# Mutating an antibody Fv against a Halohasta winged-helix protein

The target is a ribonuclease R winged-helix domain-containing protein from Halohasta.

Target sequence (its residues carry no prefix): MDCDNETHPTDSPPDETILHLLEEHKALPTDRIAAEIEESIATIRDRLKMMAEVGLIERRETANGDVWLIW

Starting Fv (heavy chain H: and light chain L:, each numbered sequentially): VH: EVQLVESGGGLVQPGGSLRLSCAASGFTISDSAMSWVRQAPGKGPEWVANIYPVSGAIHYVDSVKGRFTISRDNAKNSLYLQMNSLRAEDTAVYYCARMGFTEKAKDYWGQGTLVTVSS VL: DIQMTQSPSSLSASVGDRVTVTCRASEFVIFNLNWYQQKPGKAPKVLIYAADRLQSGVPSRFSGSGSGTDFTLTISSLQPEDFATYYCQQTYSNVITFGQGTKLEIK

All structures and outcomes here come from comparing predicted interfaces, and none is measured.

## Trial 1: H: lysine 104 to asparagine

Changing H: lysine 104 to asparagine is predicted to diminish binding. H:Lys104, in CDR-H3, lies against the target's Glu53 and forms a salt bridge with it. Asparagine is shorter and neutral, so it probably cannot replace that pairing, though the variant has no reliable pose to confirm this.

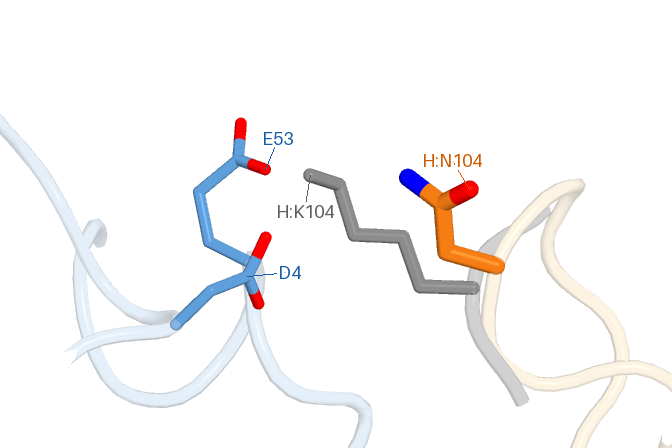
H: lysine 104 (gray) to asparagine (orange), overlaid on the earlier pose, with target Asp4 and Glu53 (blue). Each close-up shows one of several predicted models, with close polar atoms joined by dashes; some don't hold up in repeat predictions, and the text doesn't count them.

## Trial 2: H: phenylalanine 101 to tyrosine, L: asparagine 32 to histidine

With H: phenylalanine 101 to tyrosine and L: asparagine 32 to histidine, predicted affinity increases, and this becomes the incumbent. H:Phe101 rests on Trp71. The tyrosine, with its added hydroxyl, hydrogen-bonds to Glu23, packs against Glu23 and Ile70, and makes a backbone-to-backbone bond with Trp71.

In CDR-L1, L:Asn32 only grazes the target, whereas histidine bonds to the backbone of Lys26 and Ile70 and packs against Lys26, Leu69 and Trp71. H:Val54 and H:Ser55 also gain backbone bonds to Glu23, while L:Phe31 leaves Val67. Either mutation, or both, could be responsible.

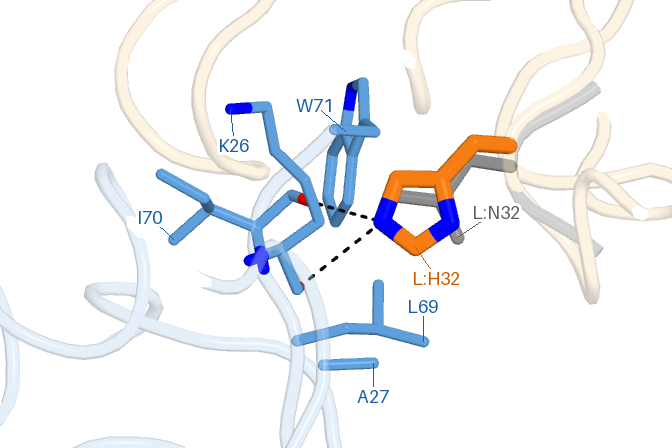
L: asparagine 32 to histidine, with target Lys26, Leu69, Ile70 and Trp71.

## Trial 3: H: aspartate 107 to glutamate

H: aspartate 107 to glutamate scores above the incumbent and is carried forward. Neither acid makes lasting contact with the target from this CDR-H3 position, so the contacts do not explain the gain.

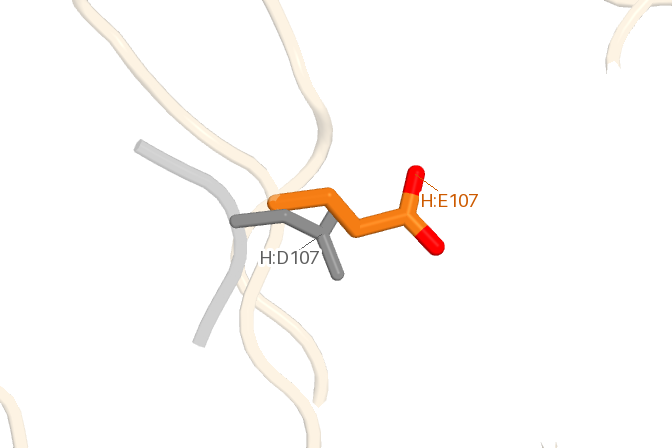
H: aspartate 107 to glutamate, with no target residue close enough to draw.

## Trial 4: H: threonine 102 to leucine

H: threonine 102 to leucine is predicted to diminish binding sharply. H:Thr102, in CDR-H3, hydrogen-bonds to the backbone of Gly55 and touches Leu56. The model cannot place the variant with confidence; plausibly, leucine is too bulky for this target loop and has no hydroxyl to offer it.

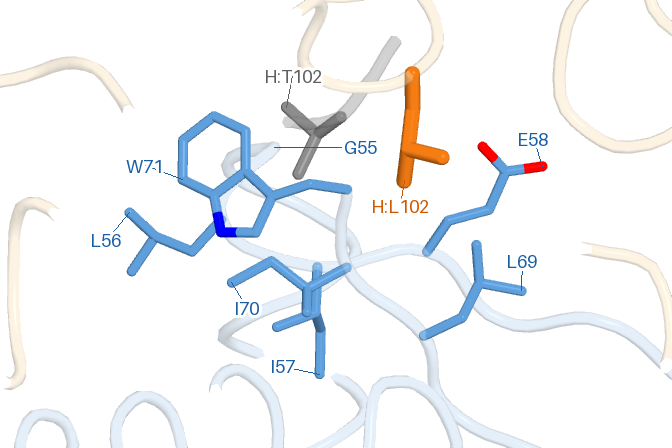
H: threonine 102 to leucine, with target Gly55, Leu56 and Ile57.

## Trial 5: H: glutamate 103 to aspartate, L: arginine 53 to leucine

Combining H: glutamate 103 to aspartate with L: arginine 53 to leucine underperforms in silico. L:Arg53, in CDR-L2, forms a salt bridge with Glu58, despite the like charge of Arg60 nearby. Leucine merely packs against Glu58. The shorter H:Asp103 loses a glancing contact with Trp71, and H:Tyr101 loses its bonds to Glu23 and Trp71. Any of these losses could contribute.

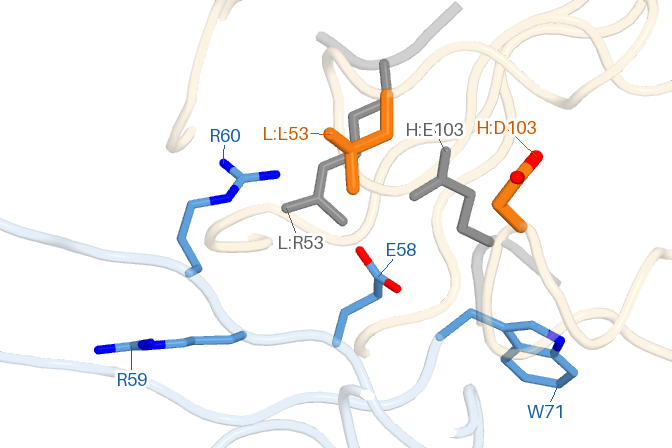
L: arginine 53 to leucine and H: glutamate 103 to aspartate, with target Glu58, Arg60 and Trp71.

## Trial 6: H: serine 55 to threonine

Predicted affinity decreases steeply with H: serine 55 to threonine. H:Ser55, in CDR-H2, sits against a target helix, touching His20 and bonding to Glu23 through both side chain and backbone. Threonine keeps all this and also packs on Glu23. However, H:Tyr101 loses its bonds to Glu23 and Trp71, which new contacts elsewhere with Trp71 and Lys26 apparently cannot offset. The extra methyl may disturb a tight fit.

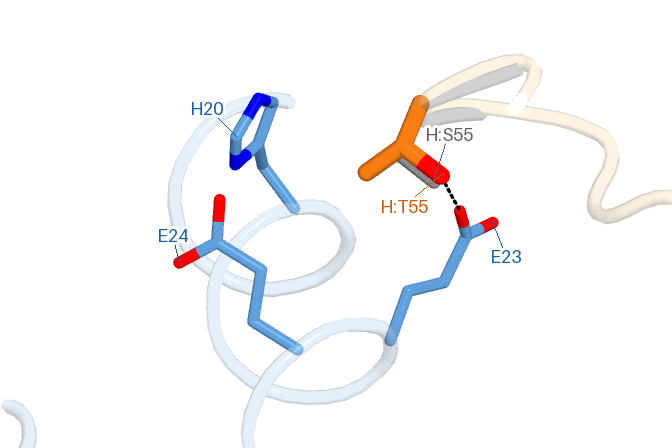
H: serine 55 to threonine, with target His20, Glu23 and Glu24.

## Trial 7: L: aspartate 52 to glutamate

L: aspartate 52 to glutamate scores far below the incumbent. L:Asp52, in CDR-L2, forms a salt bridge with Arg60 on a target strand. Glutamate keeps the charge but yields no dependable pose, suggesting that the reach of the carboxylate matters.

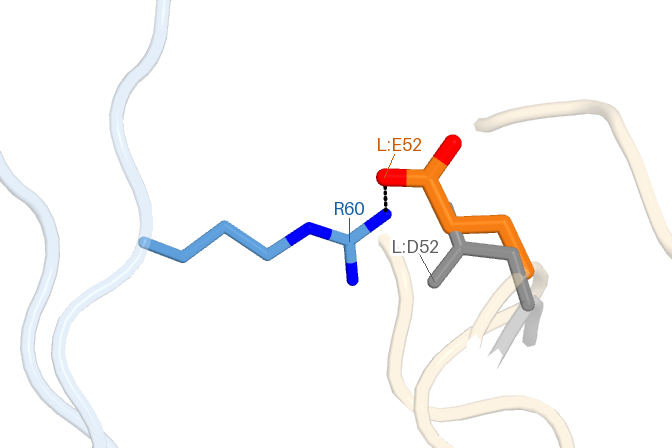
L: aspartate 52 to glutamate, with target Arg60.

## Trial 8: H: tyrosine 52 to glutamate, H: tyrosine 101 to serine

Pairing H: tyrosine 52 to glutamate with H: tyrosine 101 to serine underperforms badly in silico. Both rings lie against Glu23, and H:Tyr101 also engages Ile70 and Trp71. The variant's pose is uncertain. Removing the rings and bringing an acid near Glu23 could each be costly.

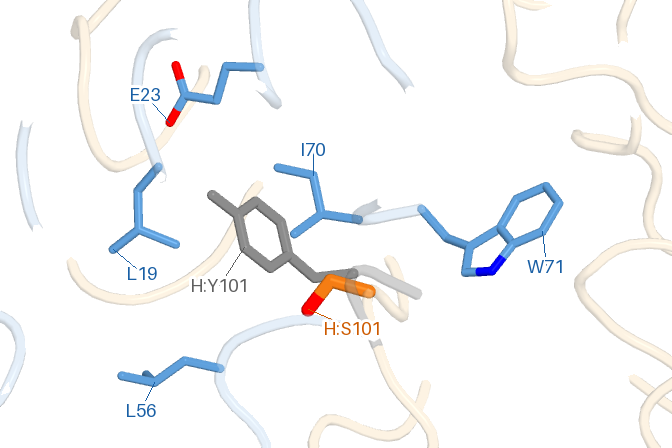
H: tyrosine 101 to serine, with target Glu23, Ile70 and Trp71.

## Trial 9: H: serine 55 to leucine

H: serine 55 to leucine is predicted to diminish binding greatly. Leucine still touches His20, but serine's bonds to Glu23 disappear, and neighbouring H:Val54 lets go of both His20 and Glu23. As with threonine, added bulk seems poorly accommodated, and here the hydroxyl is gone too.

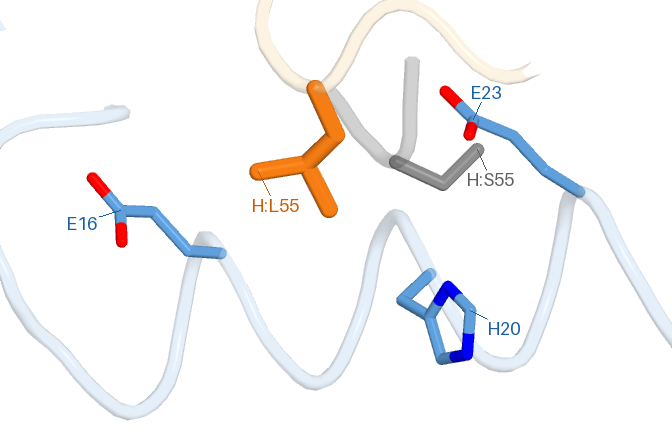
H: serine 55 to leucine, the old binder overlaid on the new pose, with target Glu16, His20 and Glu23.

## Trial 10: H: tyrosine 52 to asparagine

With H: tyrosine 52 to asparagine, predicted affinity decreases greatly. The CDR-H2 ring that packs against Glu23 gives way to a small amide, and no convincing pose emerges. This lone mutation suggests that the tyrosine matters more than its modest contact implies.

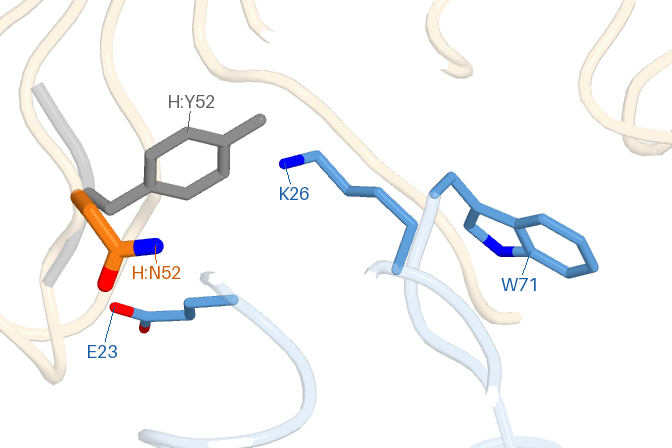
H: tyrosine 52 to asparagine, overlaid on the earlier pose, with target Glu23, Lys26 and Trp71.

## Trial 11: L: tyrosine 92 to tryptophan

L: tyrosine 92 to tryptophan scores below the incumbent. L:Tyr92, in CDR-L3, lies against Lys26. The larger indole keeps that contact and reaches Ala27, while both L:Trp92 and L:Thr91 gain backbone bonds to Lys26. These richer contacts leave the decline unexplained.

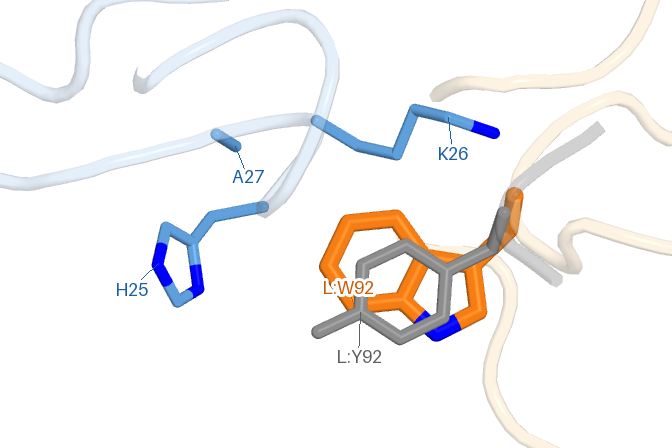
L: tyrosine 92 to tryptophan, with target His25, Lys26 and Ala27.

## Trial 12: H: tyrosine 52 to phenylalanine, L: threonine 91 to serine

Together, H: tyrosine 52 to phenylalanine and L: threonine 91 to serine score far below the incumbent. Phenylalanine keeps the ring that meets Glu23 but lacks the hydroxyl, and serine trims a residue that only brushes Lys26 and Trp71. The tyrosine hydroxyl may matter, but with paired mutations and an unreliable pose, that remains a guess.

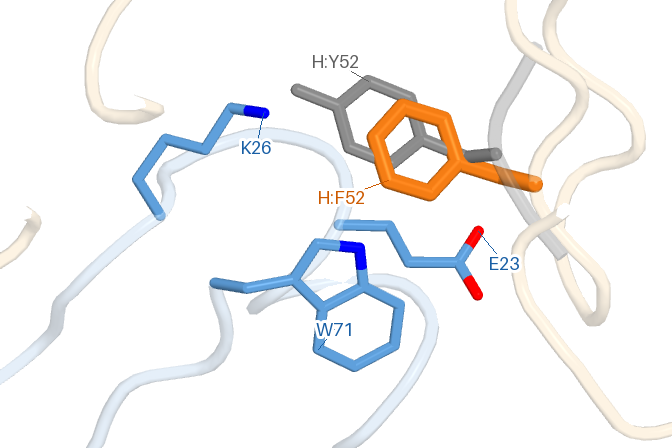
H: tyrosine 52 to phenylalanine, with target Glu23, Lys26 and Trp71.

## Trial 13: H: tyrosine 52 to arginine, L: tyrosine 49 to phenylalanine

Predicted affinity decreases sharply with H: tyrosine 52 to arginine plus L: tyrosine 49 to phenylalanine. Arginine could in principle pair with Glu23, and phenylalanine could still lie on Trp71 as L:Tyr49 does, yet the complex is not confidently modelled. Earlier results make the loss of H:Tyr52 the likelier cause.

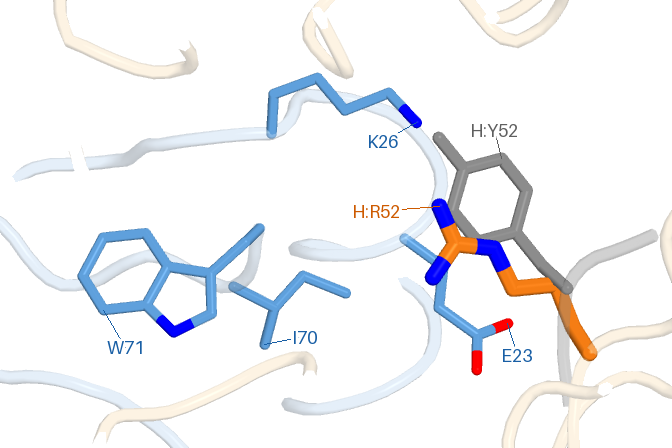
H: tyrosine 52 to arginine, with target Glu23, Lys26, Ile70 and Trp71.

## Trial 14: L: tyrosine 49 to glutamine

L: tyrosine 49 to glutamine is predicted to boost binding greatly, and the variant takes over as incumbent. This framework position packs against Trp71 both before and after, while H:Thr102 loses its contact with Leu56. A slimmer, flexible side chain may accommodate the target's indole better, but the contacts alone do not account for the gain.

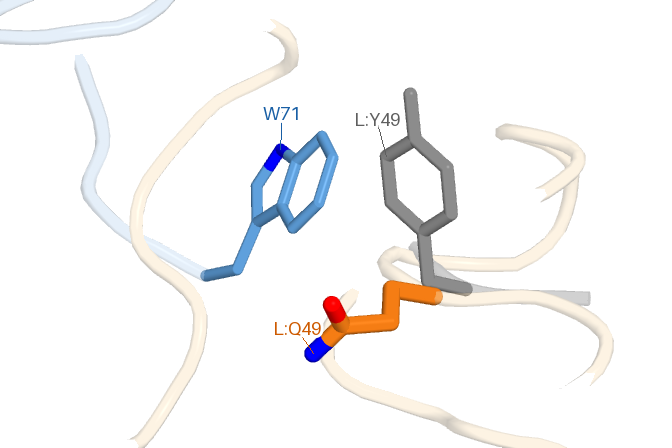
L: tyrosine 49 to glutamine, with target Trp71.

## Trial 15: H: serine 55 to aspartate

H: serine 55 to aspartate underperforms by a wide margin in silico. Aspartate hydrogen-bonds to His20 but replaces serine's bonds to Glu23 with a close approach of negative charges. H:Val54 also loses Leu19 and its backbone bond to Glu23. Repulsion probably outweighs the new contacts made elsewhere with Lys26 and Trp71.

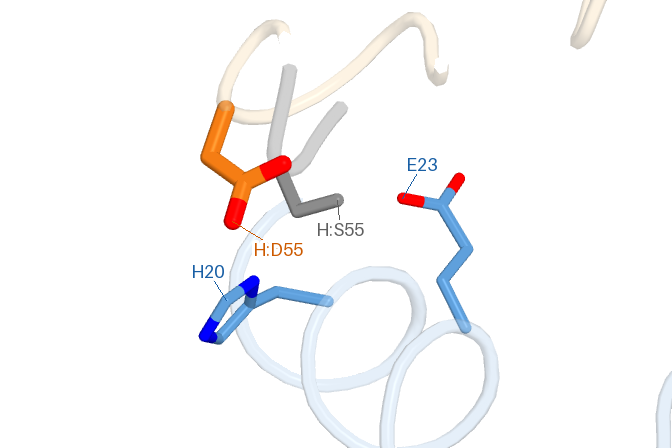
H: serine 55 to aspartate, with target His20 and Glu23.

## Trial 16: L: aspartate 52 to serine

L: aspartate 52 to serine is predicted to diminish binding severely. Serine cannot form the salt bridge with Arg60, and the pose becomes uncertain. Taken with the glutamate result, this suggests the site needs both aspartate's charge and its length.

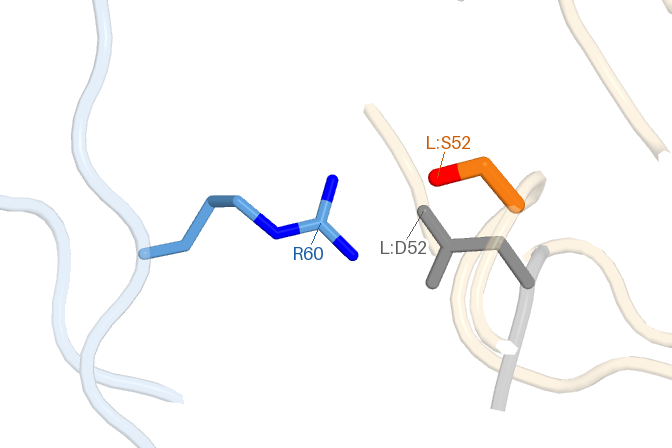
L: aspartate 52 to serine, with target Arg60.

## Trial 17: H: glycine 100 to serine, L: arginine 53 to isoleucine

H: glycine 100 to serine with L: arginine 53 to isoleucine scores below the incumbent. Serine, like glycine, only skims Trp71. Isoleucine retains arginine's packing on Trp71 but forfeits the Glu58 salt bridge, while H:Tyr101 gains Leu19 and H:Thr102 gains Glu58. The lost bridge is a plausible cause, as in trial 5, though neither trial isolates it.

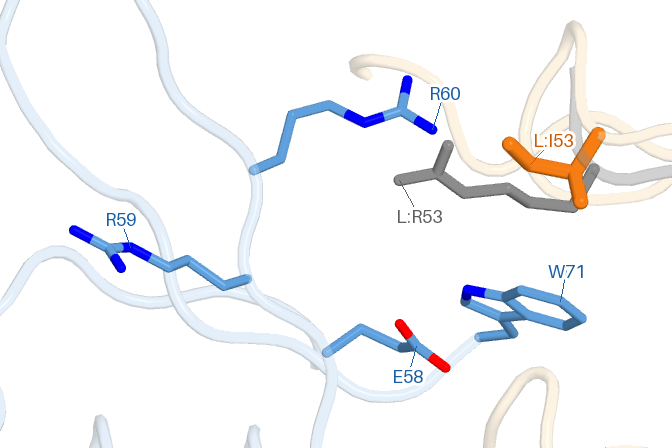
L: arginine 53 to isoleucine, with target Glu58, Arg60 and Trp71.

## The final design

The best design comes from trial 14 and carries H:Tyr101, H:Glu107, L:His32 and L:Gln49. It scores far above the start, with a confidently predicted interface.

Final sequence: VH: EVQLVESGGGLVQPGGSLRLSCAASGFTISDSAMSWVRQAPGKGPEWVANIYPVSGAIHYVDSVKGRFTISRDNAKNSLYLQMNSLRAEDTAVYYCARMGYTEKAKEYWGQGTLVTVSS VL: DIQMTQSPSSLSASVGDRVTVTCRASEFVIFHLNWYQQKPGKAPKVLIQAADRLQSGVPSRFSGSGSGTDFTLTISSLQPEDFATYYCQQTYSNVITFGQGTKLEIK

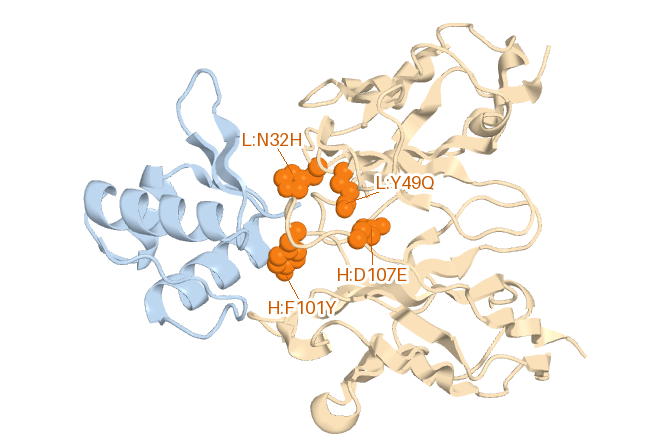
The final complex, with the target pale blue, the binder pale orange and mutated side chains as orange spheres.

## What this target wants from a binder

At the helix bearing His20 and Glu23, the predictions favor tyrosine at H:52 and a small, neutral serine at H:55, with H:Val54 packed alongside. In CDR-H3 they favor threonine at H:102 against the Gly55 backbone and lysine at H:104 near Glu53. Glutamate is preferred at H:107, for no visible reason.

Around Ile70 and Trp71, they favor H:Tyr101 and L:His32, tested as a pair, and glutamine over tyrosine at L:49. The charged strand is best matched by L:Asp52 opposite Arg60 and, less certainly, L:Arg53 opposite Glu58.

The predictions argue against replacing H:Tyr52, adding bulk or negative charge at H:55, putting leucine at H:102, lengthening or neutralizing L:Asp52, and enlarging L:Tyr92 to tryptophan.